Student: How does a nanobody grip a site where acidic and basic side chains surround a hydrophobic patch? The target is a HEPN domain-containing protein from Bacillota.

Target: MGVENLLQKSEDNFKTASWAERNNLYDAAVSRYYYSLYEKIIYISKKKGFYTKPPSGQDSHVFTINEFTNNLLSSLPPQEVAKLSPMFKLKRLRVDADYNEDRIDNKNEFNLAFKFYFNSINEVLDKLV

Starting nanobody: EVQLQASGGGLVQAGGSLRLSCAASGRTSGIYIMAWFRQAPGKEREFVTAINLDGGLTSYTDSVKGRFTISRDNAKNTVYLEMNSLKPEDTAVYYCATPTESRGLRRSRPGYLDYWGQGTQVTVSS

Computed backbone of the complex, before any changes:
Amino acid sequence: MGVENLLQKSEDNFKTASWAERNNLYDAAVSRYYYSLYEKIIYISKKKGFYTKPPSGQDSHVFTINEFTNNLLSSLPPQEVAKLSPMFKLKRLRVDADYNEDRIDNKNEFNLAFKFYFNSINEVLDKLV
Amino acid sequence: EVQLQASGGGLVQAGGSLRLSCAASGRTSGIYIMAWFRQAPGKEREFVTAINLDGGLTSYTDSVKGRFTISRDNAKNTVYLEMNSLKPEDTAVYYCATPTESRGLRRSRPGYLDYWGQGTQVTVSS
Repeated sequence: MGVENLLQKSEDNFKTASWAERNNLYDAAVSRYYYSLYEKIIYISKKKGFYTKPPSGQDSHVFTINEFTNNLLSSLPPQEVAKLSPMFKLKRLRVDADYNEDRIDNKNEFNLAFKFYFNSINEVLDKLV
Repeated sequence: EVQLQASGGGLVQAGGSLRLSCAASGRTSGIYIMAWFRQAPGKEREFVTAINLDGGLTSYTDSVKGRFTISRDNAKNTVYLEMNSLKPEDTAVYYCATPTESRGLRRSRPGYLDYWGQGTQVTVSS
């Protein structure tokens, strides 16, 4: 099943991110943790039958995240859906981690700005898998 | 726009204590990290401490660990800095600052903070 491979890719990215974090490679960790969430969002969207292919001319990540959260409003309390809104912050932090000339070289910075929100979002997504 | 107002500075003897406040107003929904910086005369601004407003996680520069405590009151959109065991070298103008959503990962560097409050003077006499 093709869709189950997507969940496996999400888990592979999580393991890669965890290794990067343990080795103080925080830019790589941010990138892999972000994609583990993004792939899980697509997986859940397809499993629930509301995945929509992003239209050309739009940011595909923003579109996919918006579609995901909007469709969840029909089945989850708004306060649970609201816990997913930091996904947009994590997308921006991933772009920064991938392309900024300055490296993330401090565990506390990684924890303060990224890992807290990753854990919060991942907890919600795992309930939906 | 976000507006930050730092207050609570003053003159205190070495070994004394002060509590600074940073109140945020305006479009505060995007604020997730608040940082304190300080600037002594003739020196560059330096990082002191930061807090994640959603989870309460904190970070401190080494010279203030064990003496300073950052905390938050999200209902009031306010962050506090409790400064204990103050030393003359803590004398500075203290500023609160917050990054935009995309730049918080490097908040220990002043160039990555986009909104700054007015400073509040802390003077520690020997």

Tutor: It has to balance packing against the cost of stripping water from charges. All structures and binding effects here are predictions, not experimental findings. Numbering is sequential along each chain, rather than by an antibody scheme.

Student: The first step is Y32F/G55S. In the binder, CDR1's Y32 rests against target K89, A113 and Y117, while CDR2's G55 grazes target F116. What happens?

Tutor: Predicted affinity rises sharply, and both mutations carry forward. F32 keeps the same partners, S55 packs against F116, and binder S108 gains a backbone hydrogen bond to target E109. Shedding a hydroxyl may ease burial, and serine may fill a gap, but their effects cannot be separated.

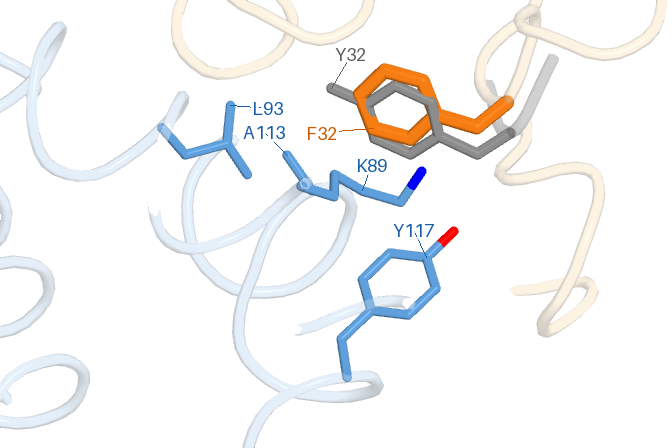
Y32F beside target K89, A113 and Y117, with the old side chain gray, the new orange and target residues blue. In every panel, a dashed line is a polar contact in that particular model; the text follows the consensus of the predictions, so the two can differ.

Student: What about S102F/R103Q in CDR3? S102 brushes target R92, L93 and D96; binder R103 has no steady partner.

Tutor: Computed binding goes down. F102 leans on R92, and Q103 just reaches D96. Perhaps this modest packing cannot repay the cost of accommodating a bulky ring.

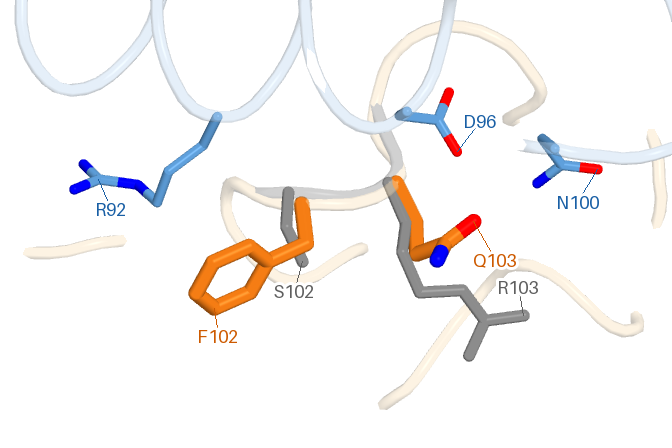
S102F/R103Q near target R92, D96 and N100.

Student: And S55V/R106D? S55 contacts target F116. Binder R106 forms salt bridges with target D27 and D96, packs against N100 and D102, and hydrogen-bonds to D102's backbone.

Tutor: This is expected to reduce affinity greatly. No reliable pose emerges, so new contacts are unknown. Aspartate among carboxylates suggests repulsion, though valine may contribute.

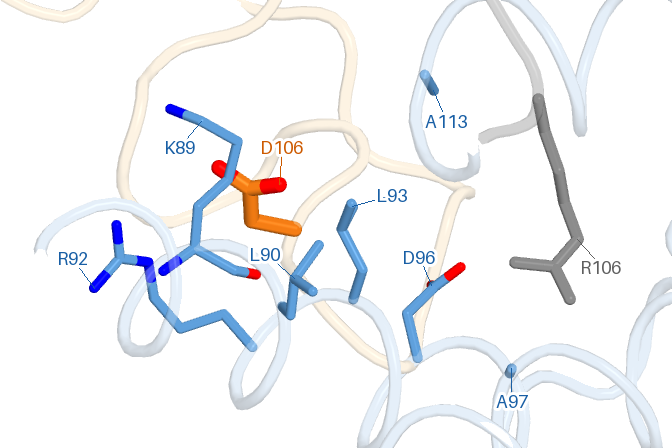
R106D overlaid on the earlier pose, with target R92, L93 and D96.

Student: Next is G104K/R109K. Binder G104 skims target L93 and A113; binder R109 pairs with target D102 and D105 and hydrogen-bonds to the backbone of target R103.

Tutor: Predicted affinity falls steeply. K104 grazes L93, and K109 keeps only the D102 bridge. Binder E101 loses its bridge to target K89, and binder L105 loses target V30 and A113. Lysine may crowd position 104, or poorly replace arginine's broad hydrogen-bonding head at 109.

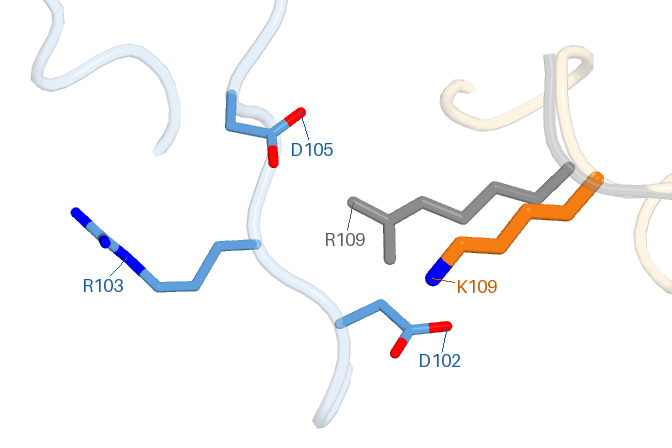
R109K with target D102, R103 and D105.

Student: How does I51K/D54R fare? I51 lightly touches target L112, while D54 packs against and hydrogen-bonds to target Y117.

Tutor: It is far inferior by the score, with no dependable placement. Arginine may disrupt the bond to Y117, and lysine may disturb a position that usually faces a nanobody's core.

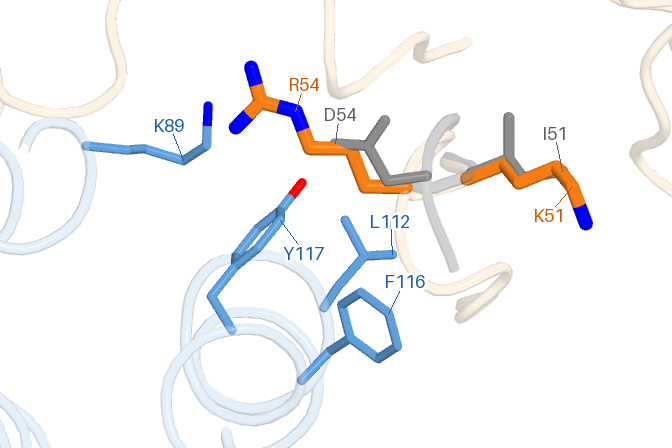
I51K/D54R overlaid on the earlier pose, with target L112, F116 and Y117.

Student: Then F32Y/N52H? F32 lies against target K89, A113 and Y117. N52 touches target L112 and hydrogen-bonds to its backbone and to Y117.

Tutor: Computed binding drops heavily, and the pose is uncertain. The starting design accommodates Y32, so I suspect histidine fits N52's bonding geometry poorly, although the reversion may also cost something.

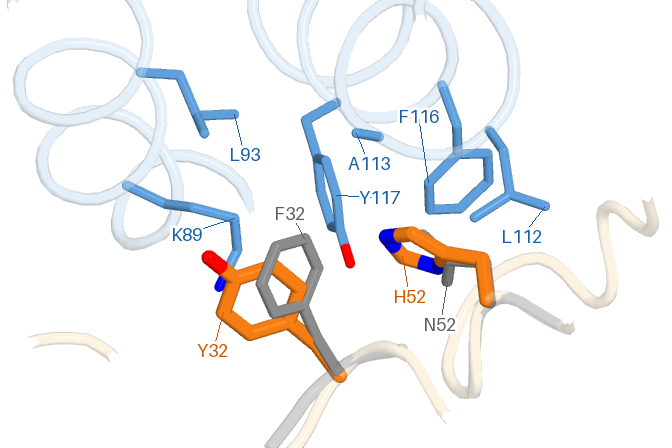
F32Y/N52H overlaid on the earlier pose, with target K89, L112 and Y117.

Student: N52Q/E101H changes that same asparagine, plus E101, which forms salt bridges with target K89 and R92. What follows?

Tutor: A large fall in predicted affinity. Q52 touches target L112 and Y117 without the hydrogen bonds, and H101 only brushes R92 and L93, though binder L57 gains packing on L112. Glutamine may be too long here, but neither mutation is isolated.

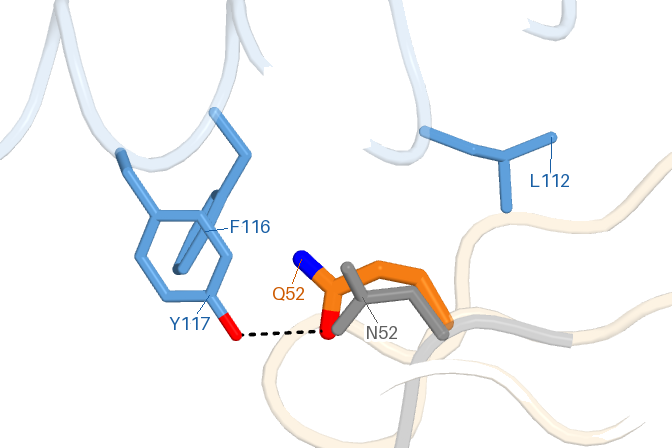
N52Q beside target L112, F116 and Y117.

Student: What of F32R/R106G? It replaces the ring against target K89, A113 and Y117, and the arginine bridging target D27 and D96.

Tutor: Computed binding goes far down, leaving no trustworthy pose. Plausibly, R32 brings unwelcome positive charge near K89, while glycine leaves the aspartates unpartnered.

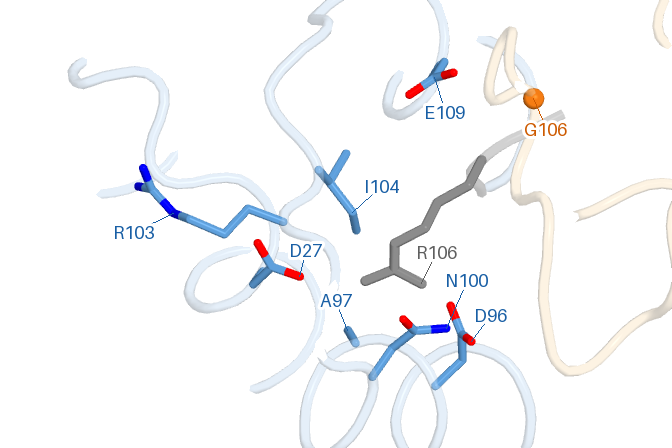
R106G overlaid on the earlier pose, with target D27, D96 and N100.

Student: Consider G104I/L105R. G104 grazes target L93 and A113; L105 nestles among target V30, L93, I104 and A113.

Tutor: The pair is much inferior by the score. The new isoleucine packs against target L93, I104 and A113, while R105 bridges to target D27 and D96, previously R106's partners. Binder N52, S108 and R109 lose hydrogen bonds, suggesting that the new contacts require a costly rearrangement.

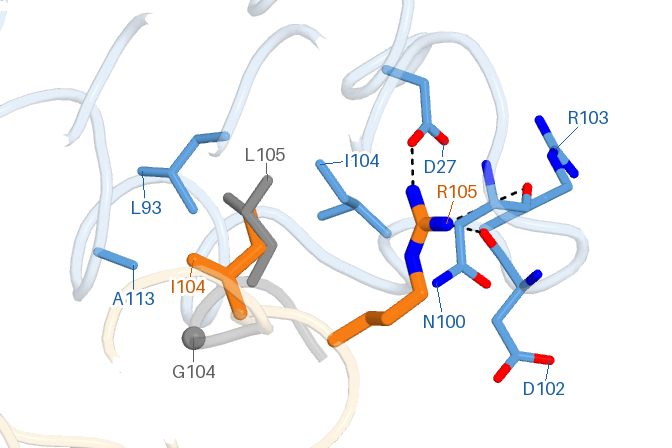
G104I/L105R with target D27, L93, D102 and I104.

Student: And E101F/Y112T? E101 pairs with target K89 and R92; Y112 packs against and hydrogen-bonds to target N100 and D102.

Tutor: Predicted affinity falls a long way. The pose shifts: F101 meets target R92 and L93, T112 has no steady contact, and binder L105 loses much of its packing, although L57 gains some. Threonine probably lacks tyrosine's reach, and phenylalanine may displace the loop.

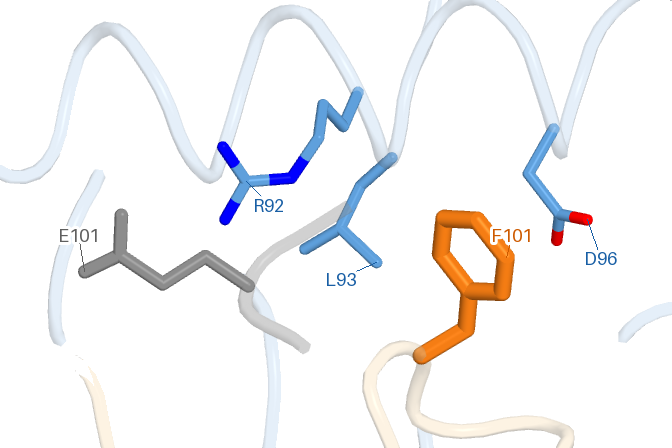
E101F near target R92, L93 and D96, with the old binder overlaid on the new pose.

Student: What about E101P/R107T? E101 has those bridges to K89 and R92; R107 bridges to target E109 and lies against it and L112.

Tutor: This is expected to enhance affinity greatly, and becomes the best design so far. P101 only skims target R92 and L93, T107's backbone hydrogen-bonds to E109, and binder L57 gains target N111. The lost salt bridges are evidently dispensable here. The contacts hardly explain the gain; proline might stiffen the loop favorably, but either mutation could be responsible.

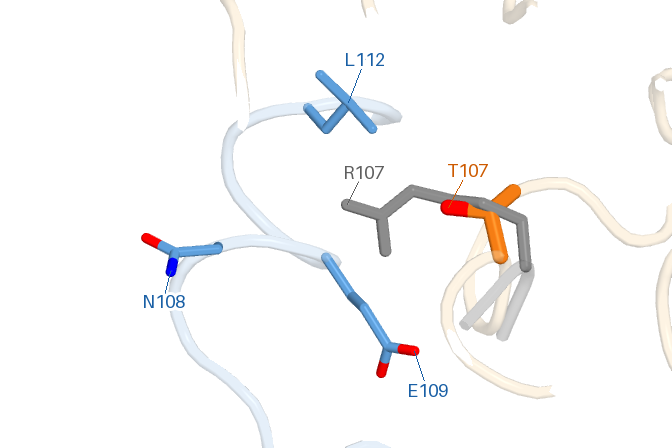
R107T beside target N108, E109 and L112.

Student: From there, F32W/D54L? F32 still contacts target K89, A113 and Y117, and D54 hydrogen-bonds to Y117.

Tutor: Computed binding goes down sharply. W32 adds target L93, but L54 touches Y117 without a hydrogen bond. Binder L57 and L105 lose packing, and R109 loses a bridge to target E109. The missing polar bond or the larger ring could be the cause.

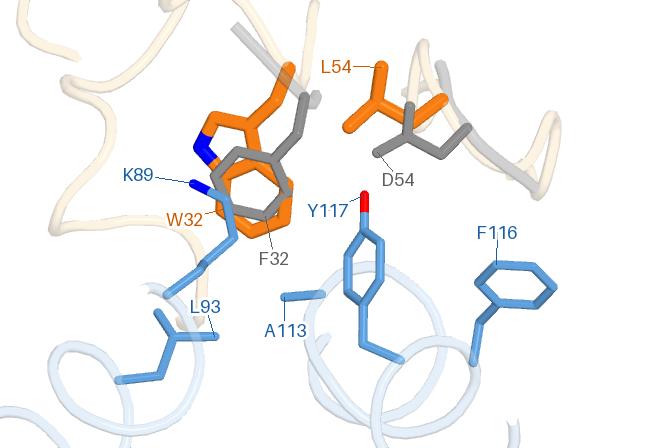
F32W/D54L with target K89, L93, A113 and Y117.

Student: How about L57I/T107A? L57 rests on target N111, and T107 has its backbone bond to target E109.

Tutor: Predicted affinity is essentially unchanged, so neither mutation is kept. I57 grazes target N111, L112 and F116, A107 grazes L112, and binder A50 gains packing there. The original contacts appear minor or compensated.

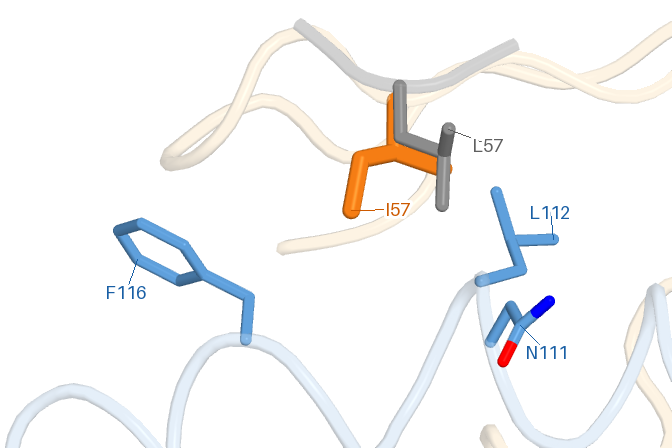
L57I near target N111, L112 and F116.

Student: And T107G/Y112N? T107 bonds to target E109, and Y112 to target N100 and D102.

Tutor: That is far inferior by the score. G107 keeps the backbone bond, whereas N112 scarcely reaches D102. Losing tyrosine is the likelier cause, echoing the Y112T step, though glycine may also loosen the loop.

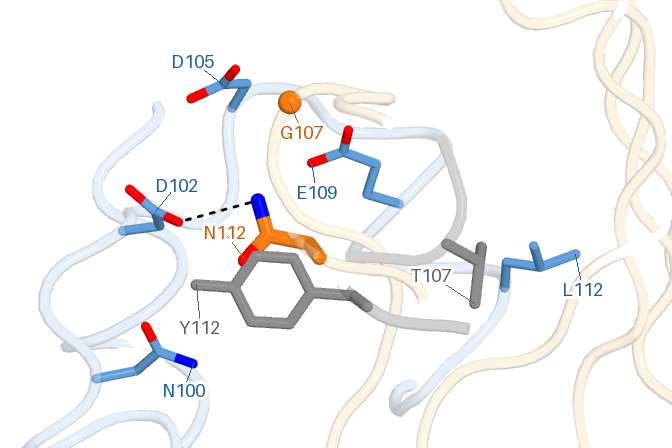
T107G/Y112N with target N100, D102 and E109.

Student: What does L57I/R109L do? L57 contacts target N111; binder R109 now bridges to target D105 and E109 and bonds to the backbone of target R103.

Tutor: It is expected to reduce affinity. I57 packs against target L112, and L109 merely brushes E109. Since L57I also appears in a neutral step, suspicion falls on removing positive charge from an acidic patch.

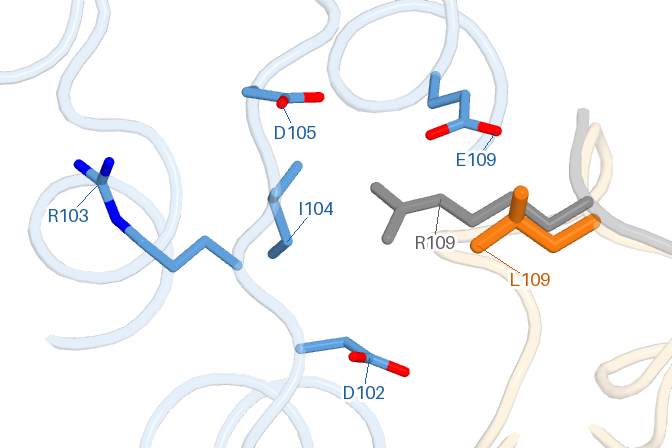
R109L beside target R103, D105 and E109.

Student: Then S59G/G104I? S59 lightly contacts target N108, and G104 skims target L93 and A113.

Tutor: Predicted affinity falls. G59 grazes target N108 and L112. The isoleucine packs against L93 and A113, but binder F32 loses target A113 and Y117, and L57 loses target N111. Bulk at binder position 104 may compete with existing packing.

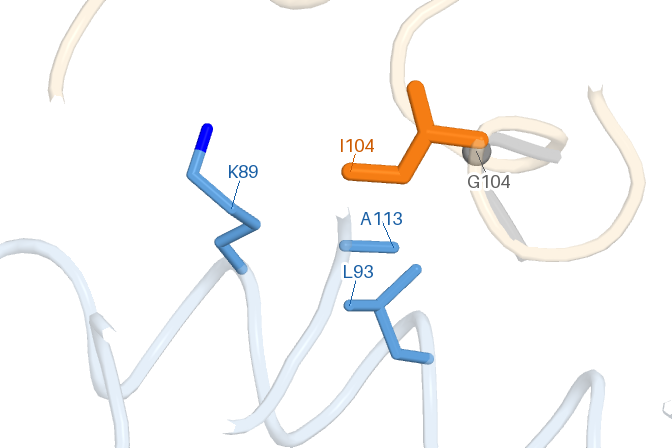
G104I with target K89, L93 and A113.

Student: And T58S/T107H? T58 just reaches target L112, while T107 bonds through its backbone to target E109.

Tutor: Computed binding holds about level, and the best design so far stands. S58 still grazes L112, and H107 packs against E109 and L112. Binder S59 gains target N108 as L57 loses target N111, perhaps an even trade.

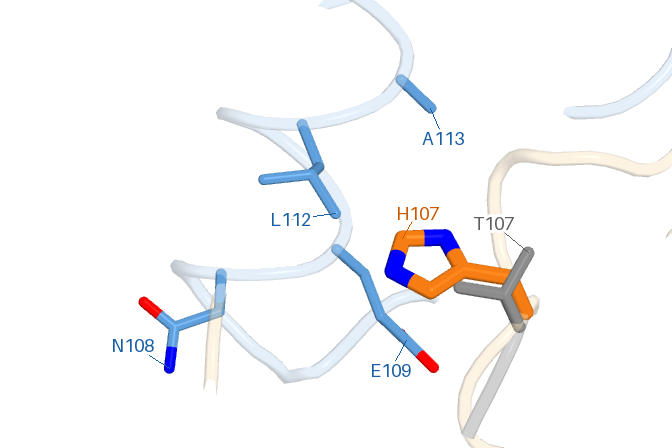
T107H near target N108, E109 and L112.

Student: Which design is best overall?

Tutor: The one carrying Y32F/G55S/E101P/R107T, with a confidently modelled interface and predicted affinity far above the start.

Final nanobody: EVQLQASGGGLVQAGGSLRLSCAASGRTSGIFIMAWFRQAPGKEREFVTAINLDSGLTSYTDSVKGRFTISRDNAKNTVYLEMNSLKPEDTAVYYCATPTPSRGLRTSRPGYLDYWGQGTQVTVSS

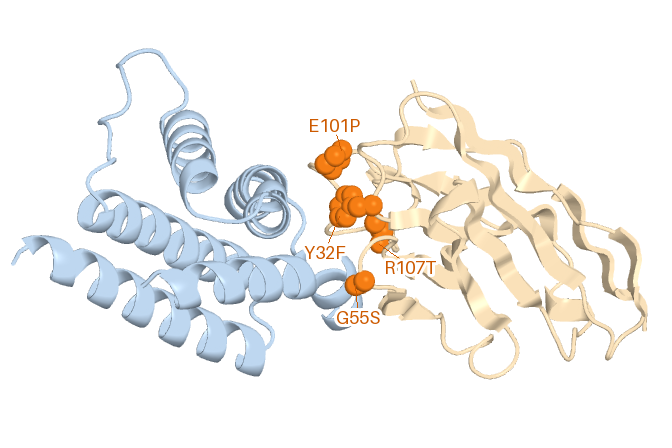
The final complex, target pale blue and binder pale orange, with side chains differing from the start as orange spheres.

Student: So what does this target want from a binder?

Tutor: Paired mutations make individual roles inferences, but the predictions favor arginines at binder positions 106 and 109, facing target D27 and D96, and D105 and E109, respectively. They favor hydrophobic F32 and L105, alongside the unvaried I33, over the target patch around L93, L112 and A113. Short polar N52 and D54 suit target Y117, small S55 sits against target F116, and Y112 has the reach for target N100 and D102.

Binder position 107 tolerates variety, and 101 needs no charge when proline accompanies T107. The predictions argue against removing those arginines, shortening Y112, enlarging G104 or N52, or putting charge at 32 or 105. Added contacts count for little if they disturb the surrounding fit.